# Substitutions in an antibody Fv against an Arabidopsis MATH domain

The target is the MATH domain of At3g58340, an Arabidopsis thaliana protein that also contains a coiled-coil domain. The site is a patch of beta strands, bordered by loops and a helical segment, that mixes aromatic and charged side chains.

Target sequence: DKKFCWEIKNFSSLNSERCHSVPVVIGDCKWRLVAFPKGYKADYLSLYLEVADFKSLPSGWRRYVKFRACIVNQLSQELSVQQETQRWFDQNAPGWGFENMLLLTELNAKDGGFLVNGQVMIVAEV

Starting antibody Fv: VH: QITLKESGPTLVKPTQTLTLTCTFSGFVFDDFDMGISWIRQPPGKALEWLALISLHMPDRNNPSLKSRLTVTKDTSKNQVVLTMTNMDPVDTATYYCARVEYYDTLDYWGQGTLVTVSS VL: DIQMTQSPSSLSTSVGDRVTITCRASQGVKKFLAWYQQKPGKAPKLLIYEASKLHSGVASRFSGSGSGTDFTFTISSLQPEDVATYFCQQNLLYPLTFGQGTKLEIK

Structure prediction before any mutation:
């Protein structure tokens, strides 16, 4: 039940295939978001939640997580795009998310509200 | 060095379930888009992709075989297991496991194991 | 499903010759196309990924080009050890699909 915000600055200038947020401690785990800002294979922003330190957790660890992600429309809140999922995370499945979170053409659209002043805002609830 | 090896029965009777294990070494199952894929090749015929399993991305099965295929993983043992139900003589093929990298490209393959389905 | 059609289905040529094999996808696959070599009784070996990138340890005489629906694989100077069947594969959409293969022989 914890919300955190990831502001991706200078979004249009990113060169890397993927980027990640600073980890946030929730319960006994460090969680972070991982994004493919130019898409993985499809023309969508892909967005995932990951246990950032999963290799250092005790053998047999498990966490049941309800994950809600929102790509904020910074001009009109009701146009924000939201998806949710839930599952067990463990050493065999330390991450999960949305391959097709938001079309890149919509995300990058001028005056579309998602990319404002070079910045994209993502709100996650875990 | 990177290796993959398929193990399991080489002869299966029609209607039986095939279980194959891919054991790999020289890499760990820990990169975001890395995975293991199963592929088969009937004698003298083209390759057919069966399934793909990874840590962070959805598992994928060939839709033509979806109801018959199960793929599971055990990262602590460096193993991936393919289960294929209701085998038929047309399923006779060499079965390969391969490492997935570079947006679902198959960069290292096991030697393969021939599975014959006959009465 | 995306059908991959290779041309020619077989080819016989001489050591030192330039070899060209084509692969056509039934719909666009962007750059997501790989080429494999398979020698008799052996597993396929990855040669080219992302249409044109040479996989580690692969000889520089091998190359690939193209995007979208039309792709070309080239051996600049055929060597005796290049006798094999060559396959293309699209890796954009599931199911992943392979071409039917091109059998390359020396003569």
């Amino acid at each position: 039940d914890k919300k955190f915000c990831w502001e991706i600055k200078n979004f249009s200038s990113l060169n890397s295939e993927r980027c990640h947020s600073v980890p946030v401690v929730i319960g006994d785990c460090k969680w972070r978001l991982v994004a493919f800002p130019k898409g993985y294979k499809a023309d969508y922003l892909s967005l995932y939640l990951e246990v950032a330190d999963f290799k250092s957790l005790p053998s047999g660890w498990r966490r049941y997580v309800k994950f809600r992600a929102c790509i904020v429309n910074q001009l009109s809140q009701e146009l924000s795009v939201q998806q949710e999922t839930q599952r067990w995370f463990d050493q065999n499945a330390p991450g999960w998310g949305f391959e097709n979170m938001l079309l890149l053409t919509e995300l990058n659209a001028k005056d579309g509200g998602f990319l404002v002043n070079g910045q994209v805002m993502i709100v996650a609830e875990v | 060095q990177i290796t993959l090896k398929e193990s399991g029965p080489t002869l299966v009777k029609p209607t039986q379930t095939l279980t194959l294990t891919c054991t790999f070494s020289g890499f760990v199952f820990d990169d975001f888009d890395m995975g293991i894929s199963w592929i088969r090749q009937p004698p003298g015929k083209a390759l057919e992709w069966l399934a793909l399993i990874s840590l962070h991305m959805p598992d994928r099965n060939n839709p033509s075989l979806k109801s018959r295929l199960t793929v599971t993983k055990d990262t602590s043992k460096n193993q991936v297991v393919l289960t294929m139900t209701n085998m038929d003589p047309v399923d006779t093929a060499t079965y390969y496991c391969a490492r997935v990298e570079y947006y679902d490209t198959l960069d290292y393959w096991g030697q393969g194991t021939l599975v014959t389905v006959s009465s | 499903d995306i059908q991959m059609t290779q041309s020619p289905s077989s080819l016989s040529t001489s050591v030192g010759d330039r070899v060209t094999i084509t692969c056509r996808a039934s719909q666009g696959v962007k750059k997501f196309l790989a080429w494999y070599q398979q020698k008799p009784g052996k597993a396929p070996k990855l040669l080219i990924y992302e249409a044109s990138k040479l996989h580690s340890g692969v000889a520089s005489r091998f190359s690939g080009s193209g995007s979208g629906t039309d792709f070309t694989f080239t051996i600049s100077s055929l060597q005796p050890e290049d006798v094999a069947t060559y396959f293309c594969q699209q890796n954009l959409l599931y199911p992943l699909t392979f071409g039917q293969g091109t059998k390359l022989e020396i003569k």

All structures here are predicted, and every effect on binding reflects a model's assessment of the interface, not a measurement. Numbering runs sequentially along each chain and follows no antibody scheme. Binder residues are marked VH or VL, and unmarked residues belong to the target.

The target's strands supply Phe36, Tyr48, Glu50, Gly95 and Trp96. Its loops add Glu17, Arg18, Tyr40, Lys41, Asn92, Pro94 and Glu99, while Phe54 and Lys55 are helical. Each variant is compared with the parent sequence, meaning the best design up to that point.

## VH F29L + F32I + H56R + VL Y94F

These four substitutions are predicted to destabilize the complex and are dropped. In CDR-H1, VH Phe32 rests against Arg18, Val34, Phe36 and Tyr48, whereas isoleucine here meets Tyr48 and Glu50. In CDR-H2, VH His56 hydrogen bonds to Glu50 and lies over Pro94 and Gly95, but arginine turns toward Tyr40 and Tyr48. VH Leu29 and VL Phe94 only graze the target. Vacating the surface around Gly95 may be costly, though no single substitution can be blamed.

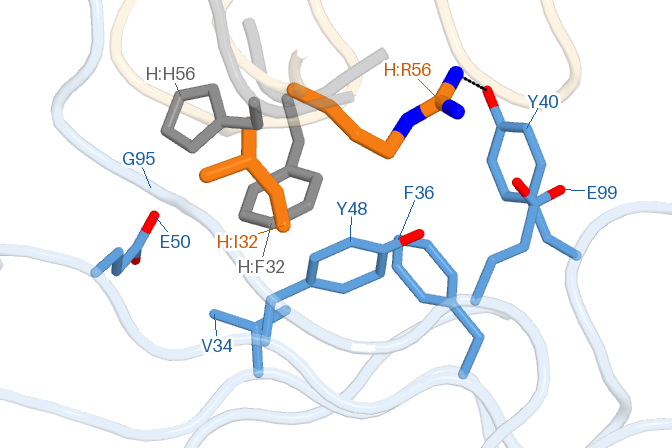
VH H56R and F32I near target Phe36, Tyr40, Tyr48 and Glu50, with old side chains gray, new ones orange and target residues blue. Each close-up shows one of several predicted models, with close polar atoms joined by dashes; the discussion ignores those that don't recur across predictions.

## VH H56Y + VL Y94E

This pair is predicted to be tolerated, without a gain, so the parent sequence stays. VH Tyr56 keeps histidine's hydrogen bond to Glu50 and its contact with Gly95. VL Tyr94 only brushes Lys41, so probably little is lost when glutamate makes no lasting contact.

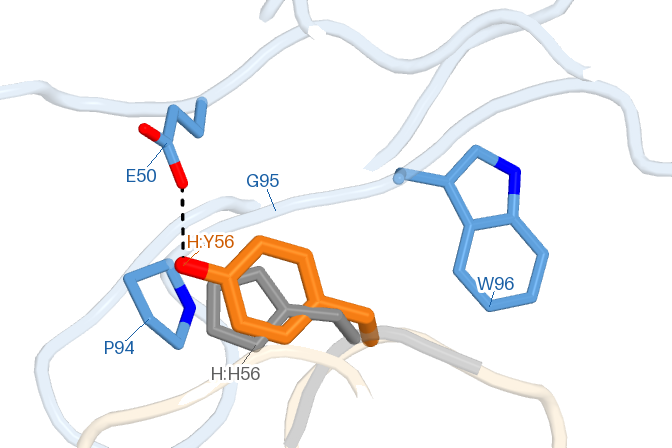
VH H56Y beside target Glu50, Pro94, Gly95 and Trp96.

## VH H56F + Y103K + VL N91S

The modelled interface fares about the same, and the parent sequence is retained. VH Phe56 covers Glu50, Pro94 and Gly95 without histidine's hydrogen bond, suggesting that the bond is dispensable. In CDR-H3, VH Lys103 replaces tyrosine's hydrogen bond to Glu17 with a salt bridge and stays against Tyr40 and Lys41. VL Ser91 holds Lys41 through its backbone, just as asparagine does.

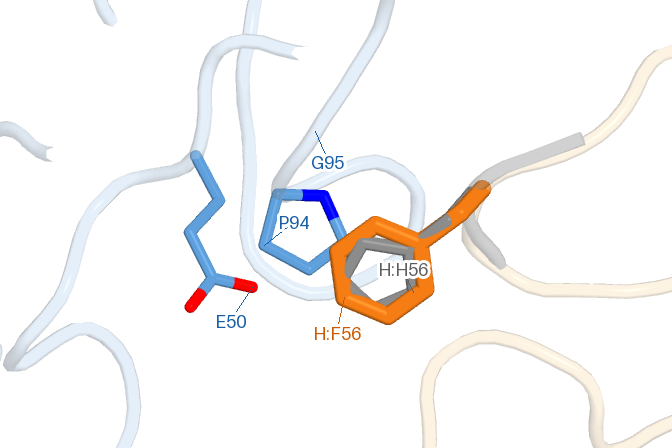
VH H56F with target Glu50, Pro94 and Gly95.

## VH H56M + P58E

Together, these CDR-H2 substitutions are predicted to stabilize the complex, and both enter the parent sequence. VH Met56 gives up the hydrogen bond but still lies along Glu50, Pro94 and Gly95. VH Glu58 touches Trp96, as proline does, and VH Asp33 gains a hydrogen bond to Tyr40. Flexible methionine may fit the surface better, or removing proline may relax the loop, but the variant cannot separate the two.

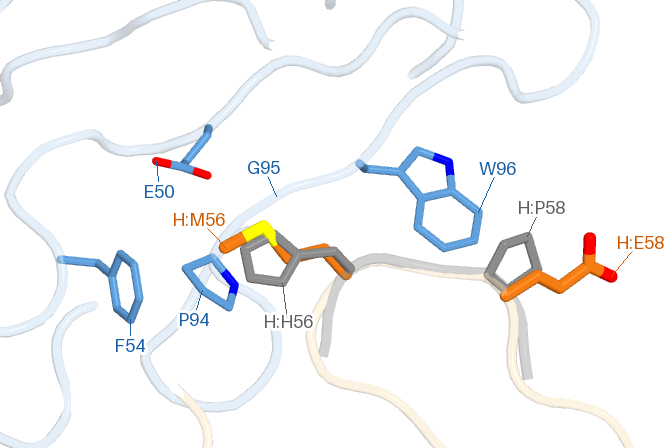
VH H56M and P58E among target Glu50, Phe54, Pro94, Gly95 and Trp96.

## VH M57R + Y102K + VL F32Y

The modelled interface improves, and all three substitutions are carried forward. VH Tyr102 has no stable partner, whereas lysine forms a salt bridge with Glu17. VH Arg57 keeps methionine's contacts with Tyr40 and Tyr48 but loses Phe36, and VL Tyr32 sits against Lys41 like the phenylalanine it replaces. The new charge pair is a plausible contributor, although it is not tested alone and VH Asp30 loses its salt bridge to Lys55.

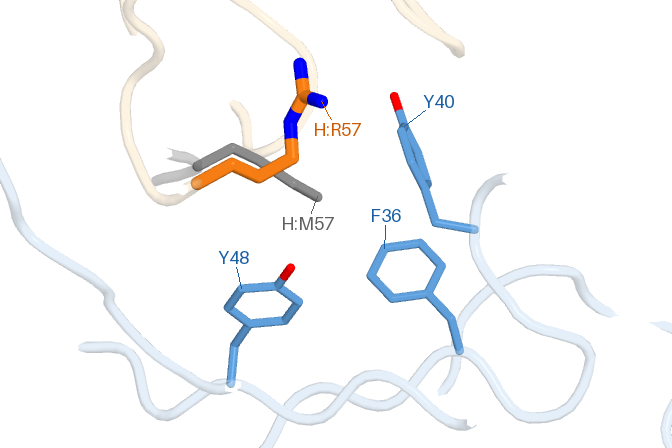
VH M57R next to target Phe36, Tyr40 and Tyr48.

## VH D33E

Lengthening this CDR-H1 acid is predicted to be neutral, leaving the parent sequence as it is. Aspartate and glutamate both form a salt bridge with Arg18, and both touch and hydrogen bond to Tyr40. In this setting the extra methylene appears to add little.

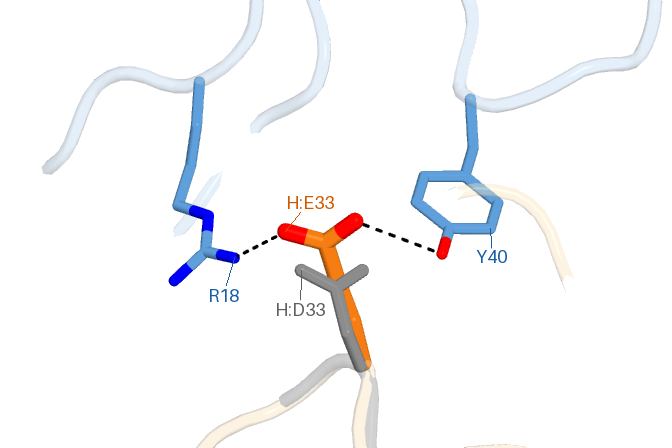
VH D33E with target Arg18 and Tyr40.

## VH D31S + M56V + Y103H

This combination is predicted to be damaging and is set aside. VH Ser31 loses aspartate's salt bridge to Arg18. VH Val56 touches Pro94 and Gly95 but not Glu50 or Phe54, both of which methionine reaches in the current parent sequence. VH His103 preserves tyrosine's main contacts. The lost charge pair and valine's shorter reach are therefore the likelier causes.

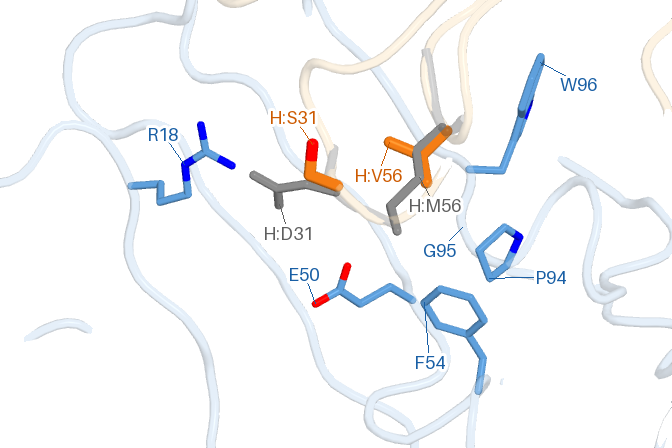
VH M56V and D31S near target Arg18, Glu50, Phe54, Pro94 and Gly95.

## VH F32I + D33E + V100T + L106I

The four substitutions are predicted to be advantageous, and this variant becomes the parent sequence. VH Ile32 keeps phenylalanine's contacts with Phe36 and Tyr48 and trades Tyr40 for Arg18. VH Glu33 retains aspartate's interactions while also nestling against Arg18 and Phe36. VH positions 100 and 106, in CDR-H3, make no persistent target contact before or after. The VH Asp30 salt bridge to Lys55 returns.

VH D33E alone is neutral, and VH F32I also appears in the unfavorable first variant, so context seems to matter. The smaller isoleucine may leave room for its longer neighbor, though indirect effects from CDR-H3 are also possible.

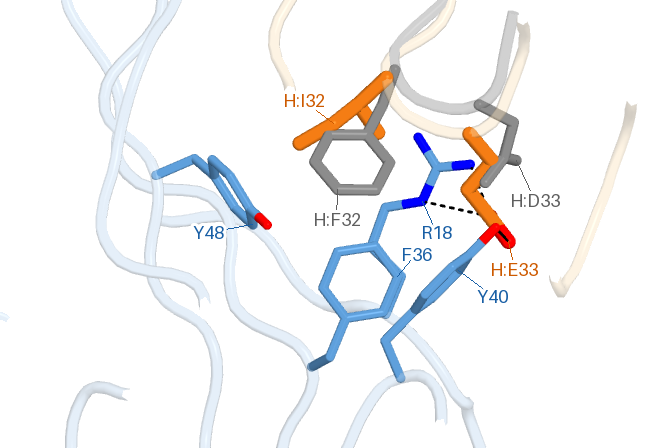
VH F32I and D33E beside target Arg18, Phe36, Tyr40 and Tyr48.

## VH D107A

The modelled interface improves slightly, and the alanine is kept. Neither side chain at this CDR-H3 position engages the target consistently, and elsewhere VH Glu33 loses its hydrogen bond to Tyr40. The contacts do not explain the small gain.

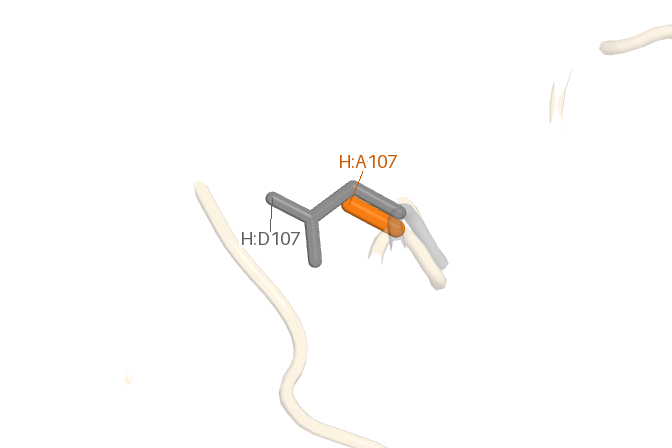
VH D107A, with no target residue close enough to be drawn.

## VH R60Y + K102A + VL N91E + L92K

This set is predicted to be tolerated but no better, so it is not adopted. VH Tyr60, in CDR-H2, replaces arginine's salt bridge to Glu99 with a hydrogen bond, and VH Ala102 loses the bridge to Glu17. In CDR-L3, VL Glu91 keeps its backbone bond to Lys41. VL Lys92 bonds to the backbone of Lys41, whereas leucine uses its own backbone. Either the two lost salt bridges matter only modestly, or the other changes compensate.

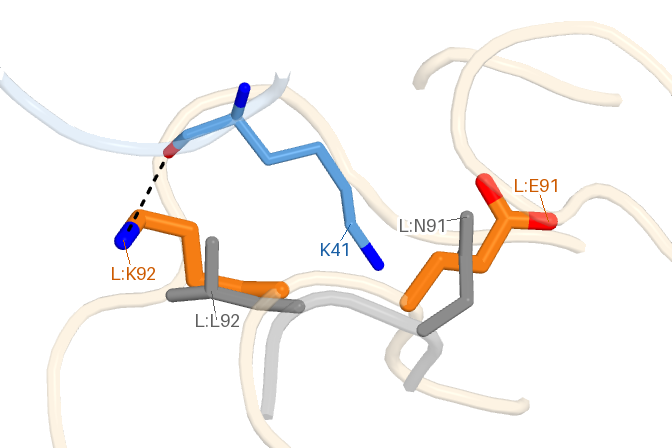
VL L92K and N91E around target Lys41.

## VH E33D + E58P

Restoring these two starting residues is predicted to destabilize the complex, so both glutamates stay. VH Asp33 keeps the Arg18 salt bridge and hydrogen bonds to Tyr40, but loses glutamate's close fit against Arg18, Phe36 and Tyr40. VH Pro58 contacts Trp96 and Glu99, where glutamate only skims Trp96. The longer acid may matter once VH Ile32 is beside it, or proline may constrain the loop despite touching more of the target.

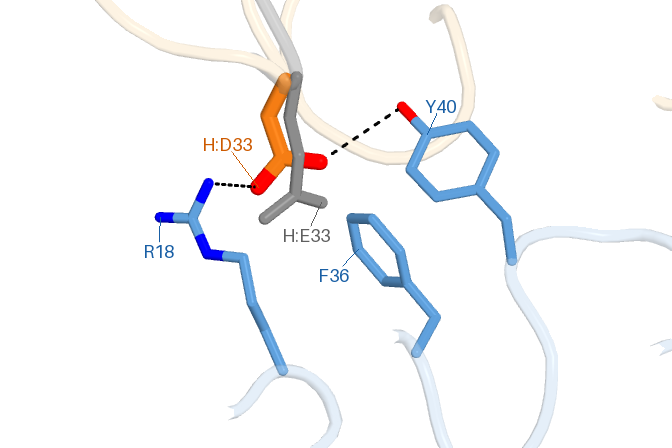
VH E33D with target Arg18, Phe36 and Tyr40.

## VH Y103K

With this substitution alone, the modelled interface deteriorates, and tyrosine is retained. Lysine forms a salt bridge with Glu17 and still contacts Tyr40 and Lys41. However, VH Glu33 now sits near the like-charged Glu17, VL Tyr32 slips off Lys41, and VH Asp30 fits less closely against Lys55. These knock-on shifts may outweigh the new bridge. The same substitution is tolerated alongside VH H56F and VL N91S in the starting design, so its cost seems to depend on its surroundings.

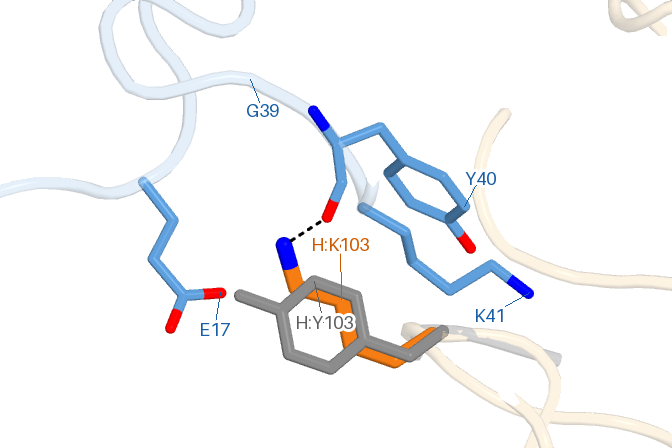
VH Y103K near target Glu17, Gly39, Tyr40 and Lys41.

## VH D31W + I32D + Y103I

This variant is predicted to be severely damaging and is discarded. VH Trp31 exchanges a salt bridge to Arg18 for broad contact with Arg18, Val34, Phe36 and Glu50. VH Asp32 pairs with Arg18 but abandons isoleucine's contacts with Phe36 and Tyr48. VH Ile103 keeps only Lys41, losing the hydrogen bonds to Glu17 and Tyr40. A charge in place of a hydrophobic contact and a looser hold on the Tyr40 loop could both contribute, as could tryptophan's bulk.

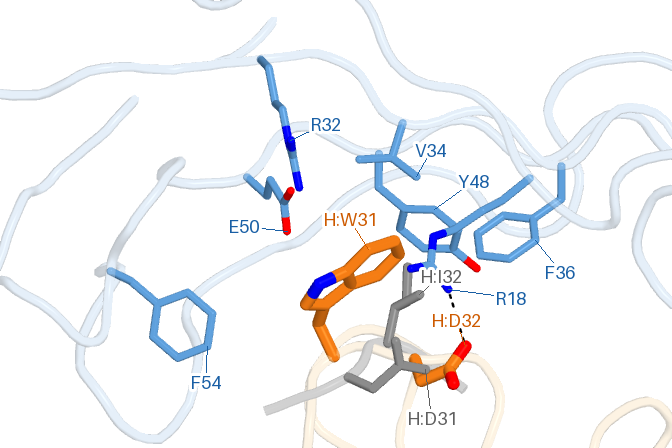
VH D31W and I32D among target Arg18, Val34, Phe36, Tyr48 and Glu50.

## VH R60Y + Y103A

The modelled interface deteriorates slightly, so the parent sequence stands. VH Tyr60 loses the salt bridge and hardly reaches Glu99. VH Ala103 gives up tyrosine's bond to Glu17 and its fit against Tyr40, yet keeps the backbone hydrogen bond to Tyr40 and contact with Lys41. New hydrogen bonds to Tyr40 from VH Glu33 and VH Arg57 may soften the loss.

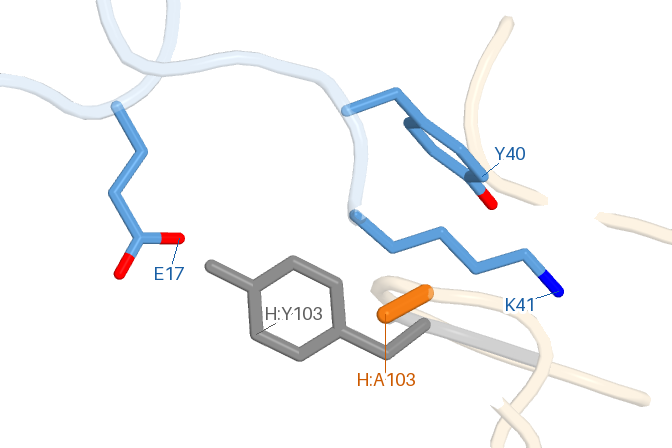
VH Y103A with target Glu17, Tyr40 and Lys41.

## The substitutions taken together

The best design overall carries VH F32I + D33E + H56M + M57R + P58E + V100T + Y102K + L106I + D107A + VL F32Y. Its interface is modelled with confidence and is predicted to be far better than that of the starting Fv.

Final sequence: VH: QITLKESGPTLVKPTQTLTLTCTFSGFVFDDIEMGISWIRQPPGKALEWLALISLMREDRNNPSLKSRLTVTKDTSKNQVVLTMTNMDPVDTATYYCARTEKYDTIAYWGQGTLVTVSS VL: DIQMTQSPSSLSTSVGDRVTITCRASQGVKKYLAWYQQKPGKAPKLLIYEASKLHSGVASRFSGSGSGTDFTFTISSLQPEDVATYFCQQNLLYPLTFGQGTKLEIK

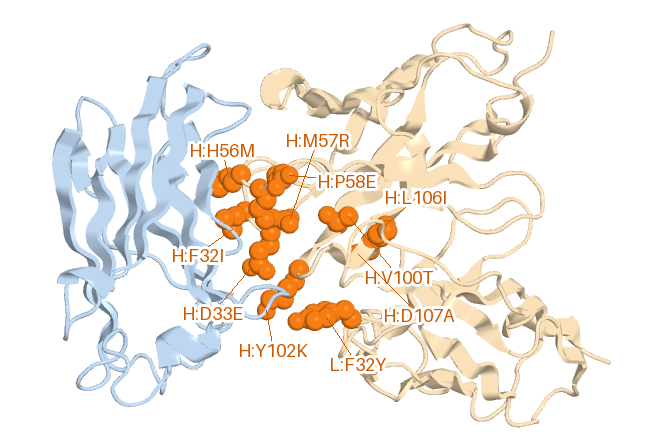
The whole final complex, with the target pale blue, the binder pale orange and side chains that differ from the start as orange spheres.

## What this target wants from a binder

The predictions favor a hydrophobic center ringed by complementary charges, supplied mostly by VH. In CDR-H1, that means a nonpolar residue at VH 32 against Phe36 and Tyr48, flanked by acids at VH 31 and VH 33 that pair with Arg18. Isoleucine followed by glutamate is the arrangement in the best design. At VH 56, the favored side chain is uncharged and long enough to span Glu50 and Gly95: methionine is retained, and aromatic rings appear tolerated.

At the Tyr40 and Lys41 loop, the predictions favor VH Tyr103, supported by VH Asp104, an aromatic residue at VL 32 and the backbones of VL 91 and VL 92. Around the rim, VH Asp30 pairs with Lys55, VL Lys30 with Asp43, VH Arg60 with Glu99 and VH Lys102 with Glu17, though the last two pairs can be lost in one combination at no clear cost. VH Leu55 and the framework residues VH Lys73 and VH Thr75 contact Asn92, but their importance is untested.

The predictions disfavor variants with a charge at VH 32, no acid at VH 31, arginine or valine at VH 56, or a joint return to VH Asp33 and VH Pro58, although all of this evidence comes from combined substitutions. They also argue against replacing VH Tyr103 in the final design, even to gain a salt bridge.